# A minibinder on the helical face of a YbjN protein

The binder covers a mostly helical surface on the YbjN domain-containing protein from Sanguibacter, where aromatic and aliphatic side chains lie among glutamines and arginines, beside an exposed loop. The binder itself has 68 residues and three helices.

Target sequence: MGFFNKPETAPALAASGDNAPLTRARIESFLTEQGWNFGIDPDGDVGGQWDDNVFYFFLMGESQEVLQVRGRWKHSFPVAREAEFALLLNEYNRDLIWPKLYVRAEDDEIGVYAEVSTDLEHGVSDAQLGQLISCGLFTGLRSFERLAERLGIPEE

Starting binder: MKEIPPIIISNLTPEEQEEFKEAFELAEELLDLREEEPTEELREQYEDAFQFMMYLLFKNTGFDPFNQ

Here is the predicted structure of the unmutated complex.
Amino acid sequence: MGFFNKPETAPALAASGDNAPLTRARIESFLTEQGWNFGIDPDGDVGGQWDDNVFYFFLMGESQEVLQVRGRWKHSFPVAREAEFALLLNEYNRDLIWPKLYVRAEDDEIGVYAEVSTDLEHGVSDAQLGQLISCGLFTGLRSFERLAERLGIPEE
Amino acid sequence: MKEIPPIIISNLTPEEQEEFKEAFELAEELLDLREEEPTEELREQYEDAFQFMMYLLFKNTGFDPFNQ
């Protein structure tokens, strides 16, 4: 099991069950059931790569009740282009329901991020969790593909 | 036809899978049209297509993002 995934790894949904609290172990179980490669970073956060884009599945909130699927686009750009990207991503944010896109300065470069957050304060079933993870990946990856098309960047 | 990233539709009926793929293609076309002419009508149509996609994905999980 590596950190990298192939695009043709098609997910299959687990049977529905009762709601339970969000946990990292449940995210790991879902990724394992799909046969998707993932790793655990030094902070204990679960992540992997899809089409060379890095995605993490964070537990946010005071009670770790918010699932945040956050991707970083595989391309980086000079920090001088930060304002250009901020305007471009604002255009996408007006149109897209998911994900939220943003730019972040990272030393002399900028990174582009896609993020979907879901409040699960009342718990989540295994089936719901799987779809939320898959949707975060799906919408994030598609938004990066649209950005590449818009910017004329060749796709692999 | 564009490859659909890791989205779970295998649990949908064949009819629902076709409806999902059609809604996805429509949503993509509407986003393309909005890049050229961002009208409110096109935004509403995009929202409807995307919400229908999400409805199909979650209706069998007990999650109802639209209070159905």

Every structure and every effect on binding here comes from computation, not measurement. Each candidate is made from the template, the best design so far, and compared with it. Changes always refer to binder residues.

## Helices 2 and 3 and their surroundings

Binder Leu57, in helix 3, rests against target Gln131 and shares a backbone hydrogen bond with it. What does p.Leu57Ile do?

Prediction: Binding is expected to be weaker. Ile57 only grazes target Gln131 and Cys135, and the binder shifts. Branching next to the backbone probably fits this spot less well.

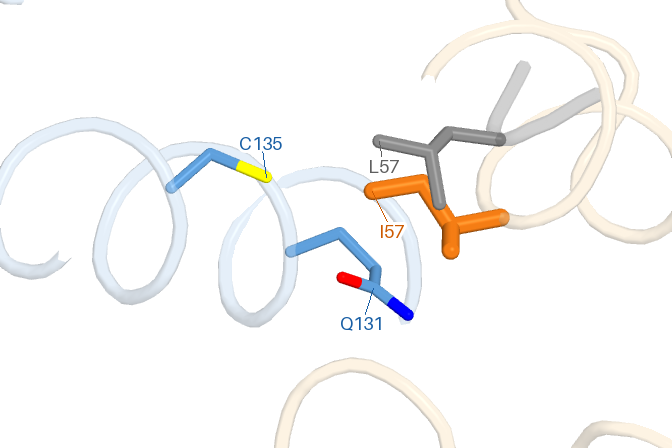
The change p.Leu57Ile beside target Gln131 and Cys135, with the old side chain gray, the new one orange and target residues blue. In every panel, a dashed line is a polar contact in that particular model; the text counts only contacts that most of the models share.

In helix 2, binder Glu35 forms a salt bridge with target Arg146. What follows from p.Glu35Leu?

Prediction: Modelled binding is far weaker. Leucine reaches target Glu91 and Tyr92, but Arg146 loses its bridges to both this position and binder Asp32. The new packing apparently cannot replace charge pairing.

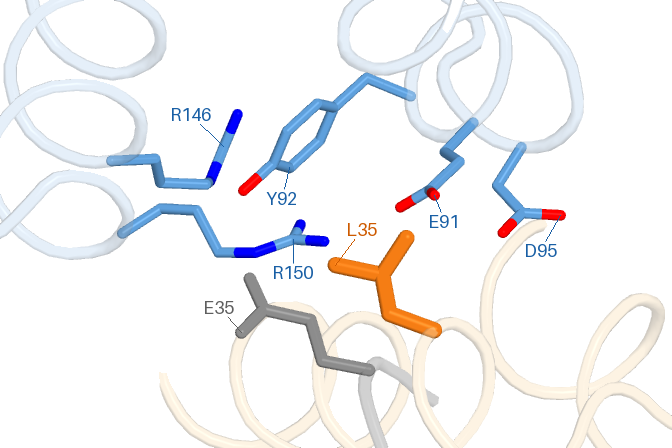
The change p.Glu35Leu with target Glu91, Tyr92 and Arg146.

Binder Lys2, in a loop, has no steady partner; in helix 2, Leu31 touches target Leu96 and Arg146, and Arg34 pairs with target Asp95. How does p.Lys2Tyr + p.Leu31Phe + p.Arg34Asp fare?

Prediction: Computed binding is much weaker, and the binder cannot be placed reliably. An aspartate facing target Asp95 could be repelled, though no single change can be blamed.

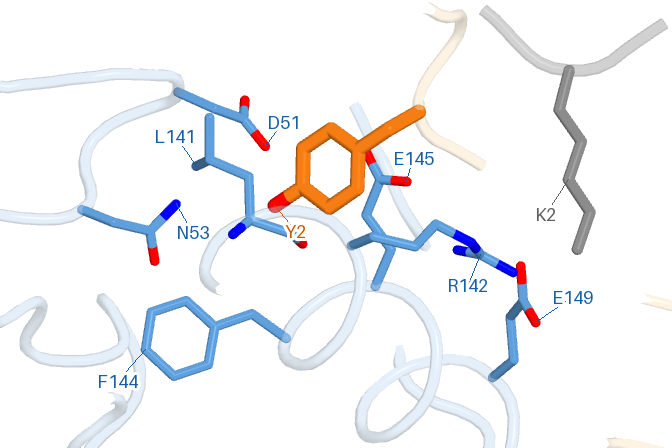
The change p.Lys2Tyr, overlaid on the template's pose, with target Asp51, Leu141 and Glu145.

Binder Ile7, in helix 1, lies against target Ser134, Cys135 and Phe138. What if it changes along with the two leucines already met, in p.Ile7Val + p.Leu31Ile + p.Leu57Asp?

Prediction: Far weaker binding is expected, in a different pose. Val7 and Ile31 have no lasting contacts, and Asp57 only brushes target Leu96, Trp98 and Thr139. Lost packing and a charge near nonpolar surface may both contribute.

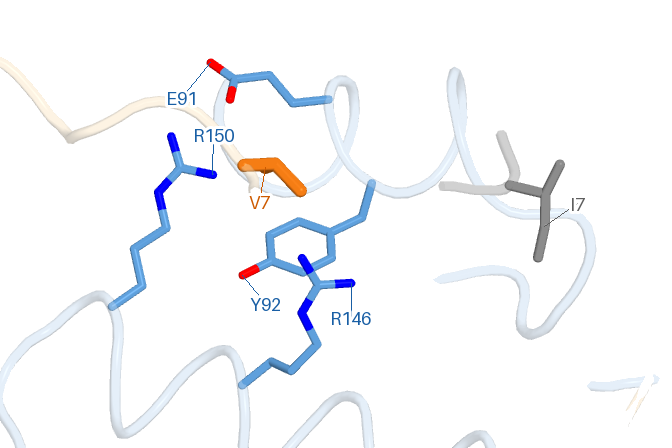
The change p.Ile7Val, with the template overlaid on the candidate's pose, and target Glu91, Tyr92, Arg146 and Arg150.

## The target's Ile97 loop and the binder's first helix

Binder Glu47, in helix 3, leans on target Ile97. What happens with p.Glu47Gln?

Prediction: Modelled binding is about the same, so the template stays. Glutamine keeps that contact and adds a hydrogen bond to the backbone of target Asp95 as the pose shifts. The negative charge seems dispensable.

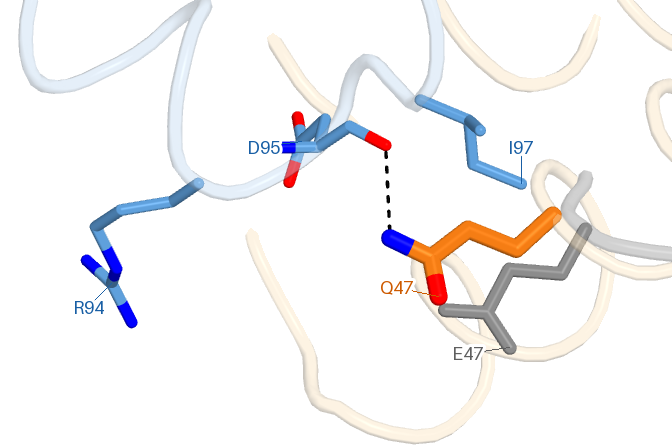
The change p.Glu47Gln with target Arg94, Asp95 and Ile97.

In helix 1, binder Pro6 touches target Trp36, Leu137 and Leu141. Binder Ile8 meets target residues including Phe30, Gln131 and Ser134, while Ser10 skims target Pro11 and Ala12. What comes of p.Pro6Asp + p.Ile8Val + p.Ser10Lys?

Prediction: Computed binding weakens. Asp6 has no steady partner, Val8 keeps a backbone bond to target Gln131 and reaches Phe138, and Lys10 bonds to target Gln34. Losing the proline's nonpolar contacts is one plausible cause.

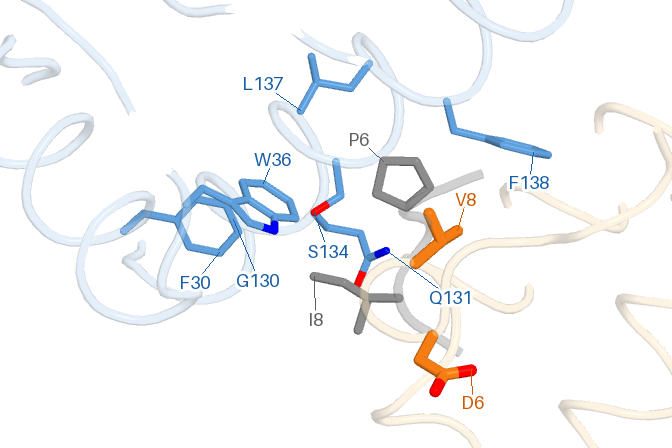
The changes p.Ile8Val and p.Pro6Asp with target Trp36, Gln131, Ser134 and Phe138.

Return to binder Ile7, Leu31 and Arg34, whose partners include target Phe138, Leu96 and Asp95 respectively. What does p.Ile7Ser + p.Leu31Phe + p.Arg34Trp bring?

Prediction: This candidate is expected to bind more weakly. Both new rings reach target Tyr92, but Ser7 makes only glancing contact, and binder Asp32 and Glu35 lose their bridges to target Arg146. Those losses may outweigh the aromatic packing.

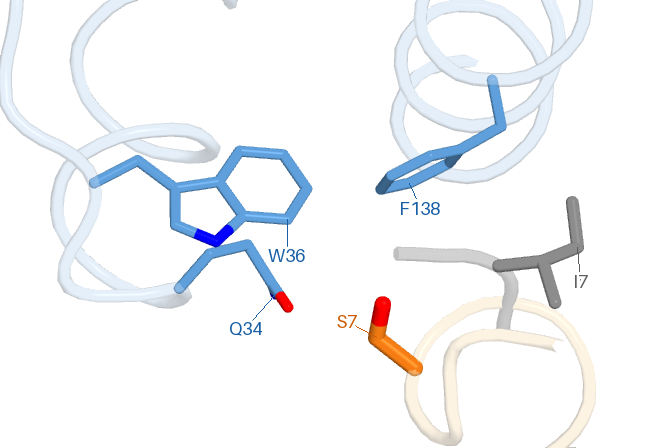
The change p.Ile7Ser, with the template overlaid on the candidate's pose, and target Gln34, Trp36 and Phe138.

The template still has Glu47 against target Ile97. What about p.Glu47Ile?

Prediction: Modelled binding becomes far weaker. Isoleucine still touches target Ile97, while the pose shifts and binder Met54 leaves target Cys135. The contacts hardly explain so large a loss, but the position seems to prefer a flexible polar side chain such as glutamate or glutamine.

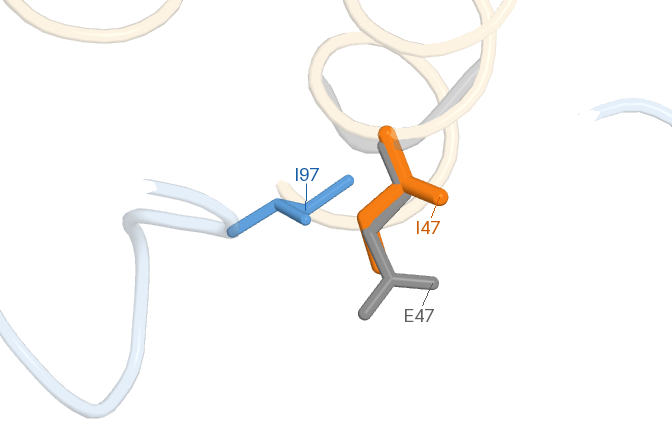
The change p.Glu47Ile beside target Ile97.

## Target Phe138 and the nearby arginines

Binder Phe24, in helix 2, sits against target Phe138 and Arg142, Glu47 against target Ile97, and loop residue Phe63 against target Gln128. Where does p.Phe24Tyr + p.Glu47Gln + p.Phe63Tyr lead?

Prediction: Computed binding is stronger, and this becomes the template. Tyr24 stays on target Phe138 and hydrogen-bonds to Arg142, Gln47 bonds to the backbone of target Asp95, and Tyr63 has no steady contact. Since Gln47 alone was neutral, the hydroxyl of Tyr24 is a plausible contributor, though it is not tested separately.

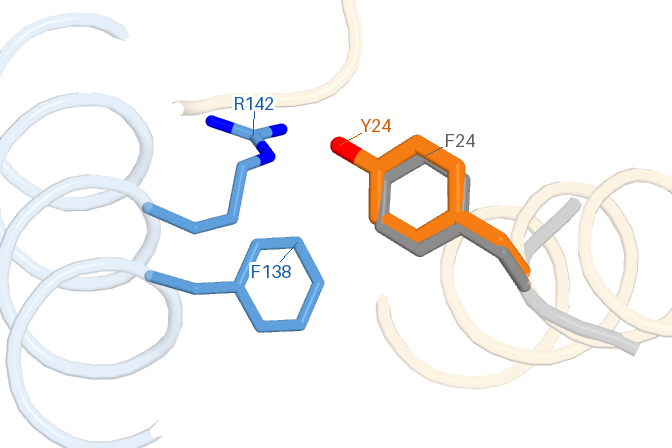
The change p.Phe24Tyr with target Phe138 and Arg142.

Binder Asp32, in helix 2, pairs with target Arg146. What is the effect of p.Asp32Ala?

Prediction: Weaker binding is expected. Alanine makes no lasting contact, the pose shifts, and binder Glu35 also loses its bridge to Arg146. The two acids appear to hold this arginine together.

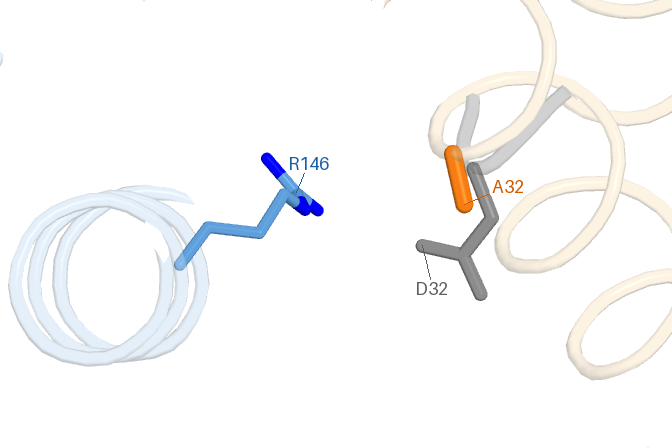
The change p.Asp32Ala beside target Arg146.

Binder Ile8 now contacts target Leu13, Phe30, Gln34, Gln131 and Ser134. Binder Met53, in helix 3, touches target Phe138, while terminal Gln68 has no regular partner. How does p.Ile8Glu + p.Met53Ile + p.Gln68Met compare?

Prediction: Modelled binding is much weaker, with no trustworthy placement. Burying a charge at position 8 could be costly, but there are no reliable contacts to check this against.

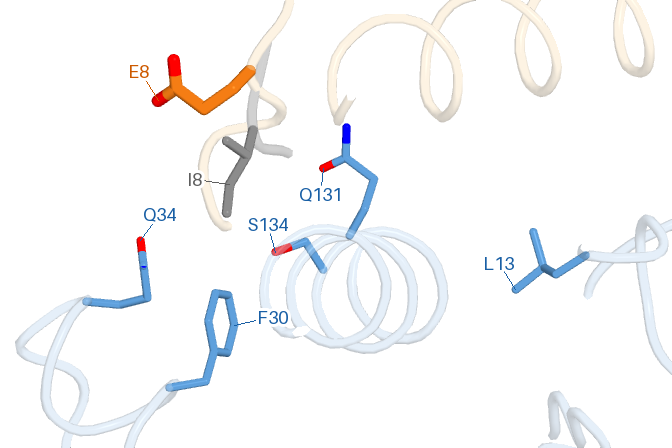
The change p.Ile8Glu with target Leu13, Phe30, Gln34, Gln131 and Ser134.

Binder Pro5, in helix 1, now meets target Phe138 and Arg142, and Ile8 sits as just described. In helix 3, binder Arg43 bonds to the backbone of target Arg94. What results from p.Pro5Leu + p.Ile8Val + p.Arg43Leu?

Prediction: Computed binding strengthens, and all three changes enter the template. Leu5 and Val8 lie on target Phe138, and Leu43 on target Asp95. The binder shifts, bringing its Ile4 onto target Trp36 and Trp50, while its Tyr24 loses the bond to target Arg142. Better nonpolar packing may explain the gain, though Val8 also appeared in a losing combination.

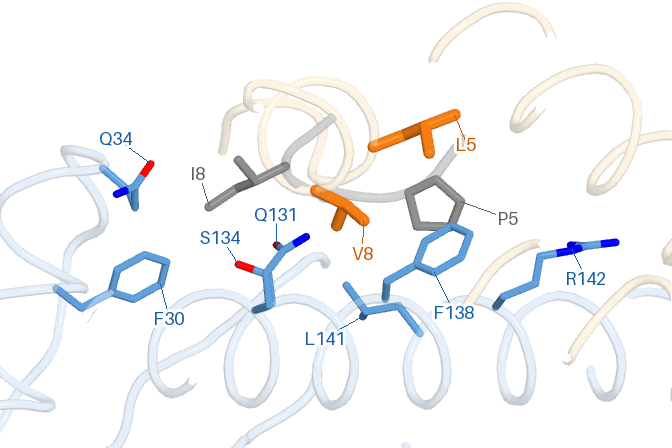
The changes p.Ile8Val and p.Pro5Leu with target Ser134, Phe138 and Arg142.

Binder Ile4, in the opening loop, touches target Trp36, Trp50 and Phe138. What does p.Ile4Val do?

Prediction: Stronger binding is expected, and the change is kept. Valine nestles among target Trp50, Leu137, Phe138 and Leu141, while binder Met53 and Leu57 gain contacts with target Phe138 and Cys135 respectively. The smaller side chain probably lets the binder seat more snugly.

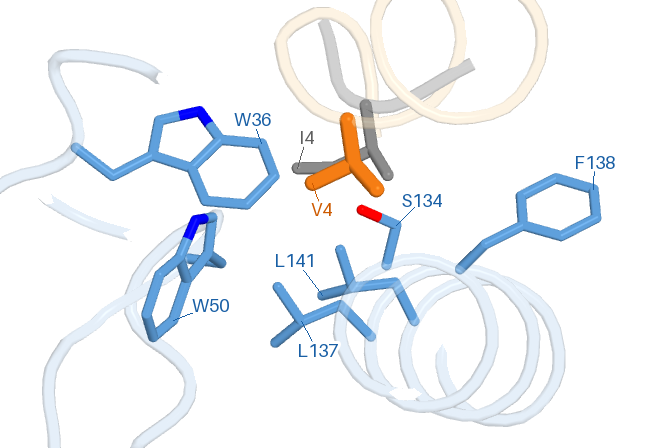
The change p.Ile4Val with target Trp36, Trp50, Leu137, Phe138 and Leu141.

## Target Gln131 and the rim

Binder Leu57 rests on target Gln131 and Cys135, whereas binder Leu12, in a loop, and Glu36, in helix 2, lack steady contacts. What follows from p.Leu12Val + p.Glu36Ile + p.Leu57Ala?

Prediction: Modelled binding is far weaker. Val12 and Ile36 remain unengaged, and Ala57 keeps only the backbone bond to target Gln131. As the pose shifts, binder Met1 lets go of target Asp51, Phe138 and Leu141. The missing leucine side chain is the likeliest cause, though it is not isolated.

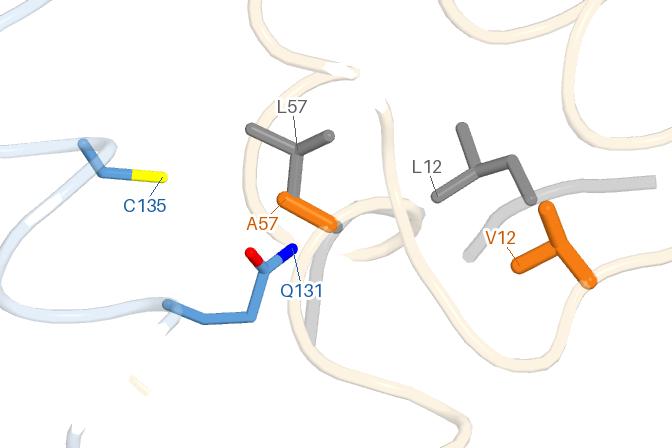
The changes p.Leu57Ala and p.Leu12Val with target Gln131 and Cys135.

Binder Ser10, in helix 1, has no steady partner in this template. How does p.Ser10Lys fare alone?

Prediction: Computed binding is essentially unchanged, and serine stays. Lysine hydrogen-bonds to target Gln34, but such a bond may gain little over bonding to water.

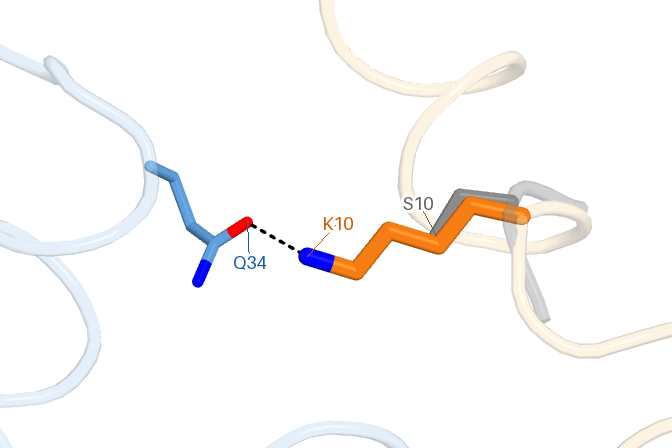
The change p.Ser10Lys beside target Gln34.

In helix 2, binder Glu29 is unengaged and Glu35 bridges target Arg146 and Arg150; binder Leu57 still lies on target Gln131 and Cys135. What comes of p.Glu29Lys + p.Glu35Arg + p.Leu57Ala?

Prediction: Much weaker binding is expected. Lys29 finds no partner, Arg35 brings a like charge against target Arg150, and Ala57 again retains only its backbone bond. Binder Met1 also loses contacts. Repulsion and lost packing may both matter.

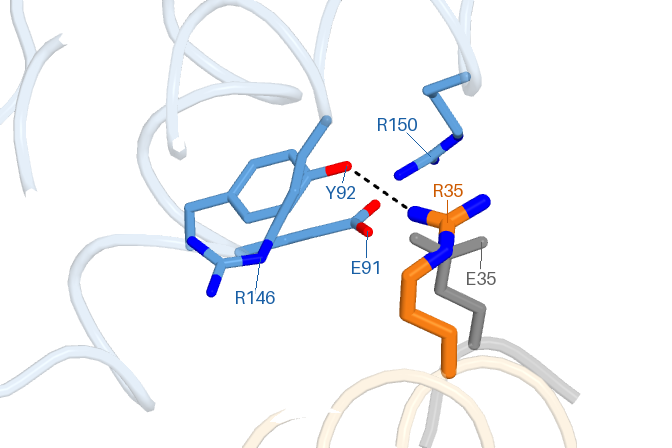
The change p.Glu35Arg with target Glu91, Tyr92, Arg146 and Arg150.

## The whole interface

The best design carries p.Ile4Val + p.Pro5Leu + p.Ile8Val + p.Phe24Tyr + p.Arg43Leu + p.Glu47Gln + p.Phe63Tyr. Its predicted binding is far stronger than the starting binder's, and its interface is modelled with confidence.

Final binder: MKEVLPIVISNLTPEEQEEFKEAYELAEELLDLREEEPTEELLEQYQDAFQFMMYLLFKNTGYDPFNQ

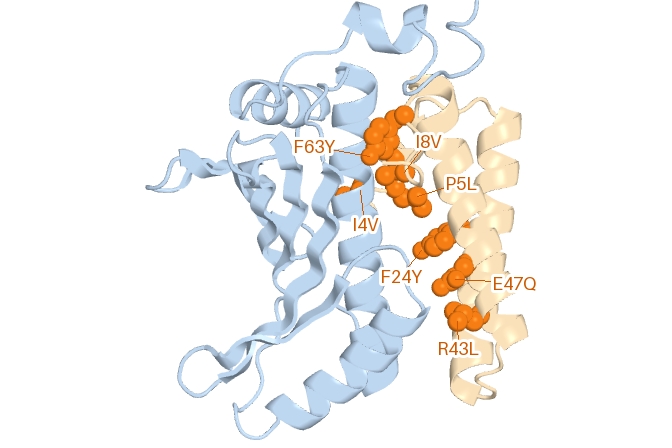
The final complex, with the target pale blue, the binder pale orange and side chains that differ from the start as orange spheres.

The predictions favor nonpolar cover around target Phe138, supplied by binder Met1, Val4, Leu5, Val8, Phe20, Tyr24 and Met53. Among these, only the benefit of valine at position 4 is shown by a change made alone.

Along helix 2, they favor complementary charges: binder Glu28, Asp32 and Glu35 facing the target's cluster of Arg142, Arg146 and Arg150, and binder Arg34 facing target Asp95. Along helix 3, they favor glutamine or glutamate at 47 and leucine at 57. Binder Phe50, Met54 and Phe58 cover target Trp98, although they are never varied.

The predictions argue against removing the acids at binder positions 32 and 35, or placing isoleucine at 47 or 57. Less certainly, because the evidence comes from combined changes, they also disfavor acids at 6, 8, 34 and 57, smaller residues at 7, replacements for Leu31, arginine at 35 and alanine at 57.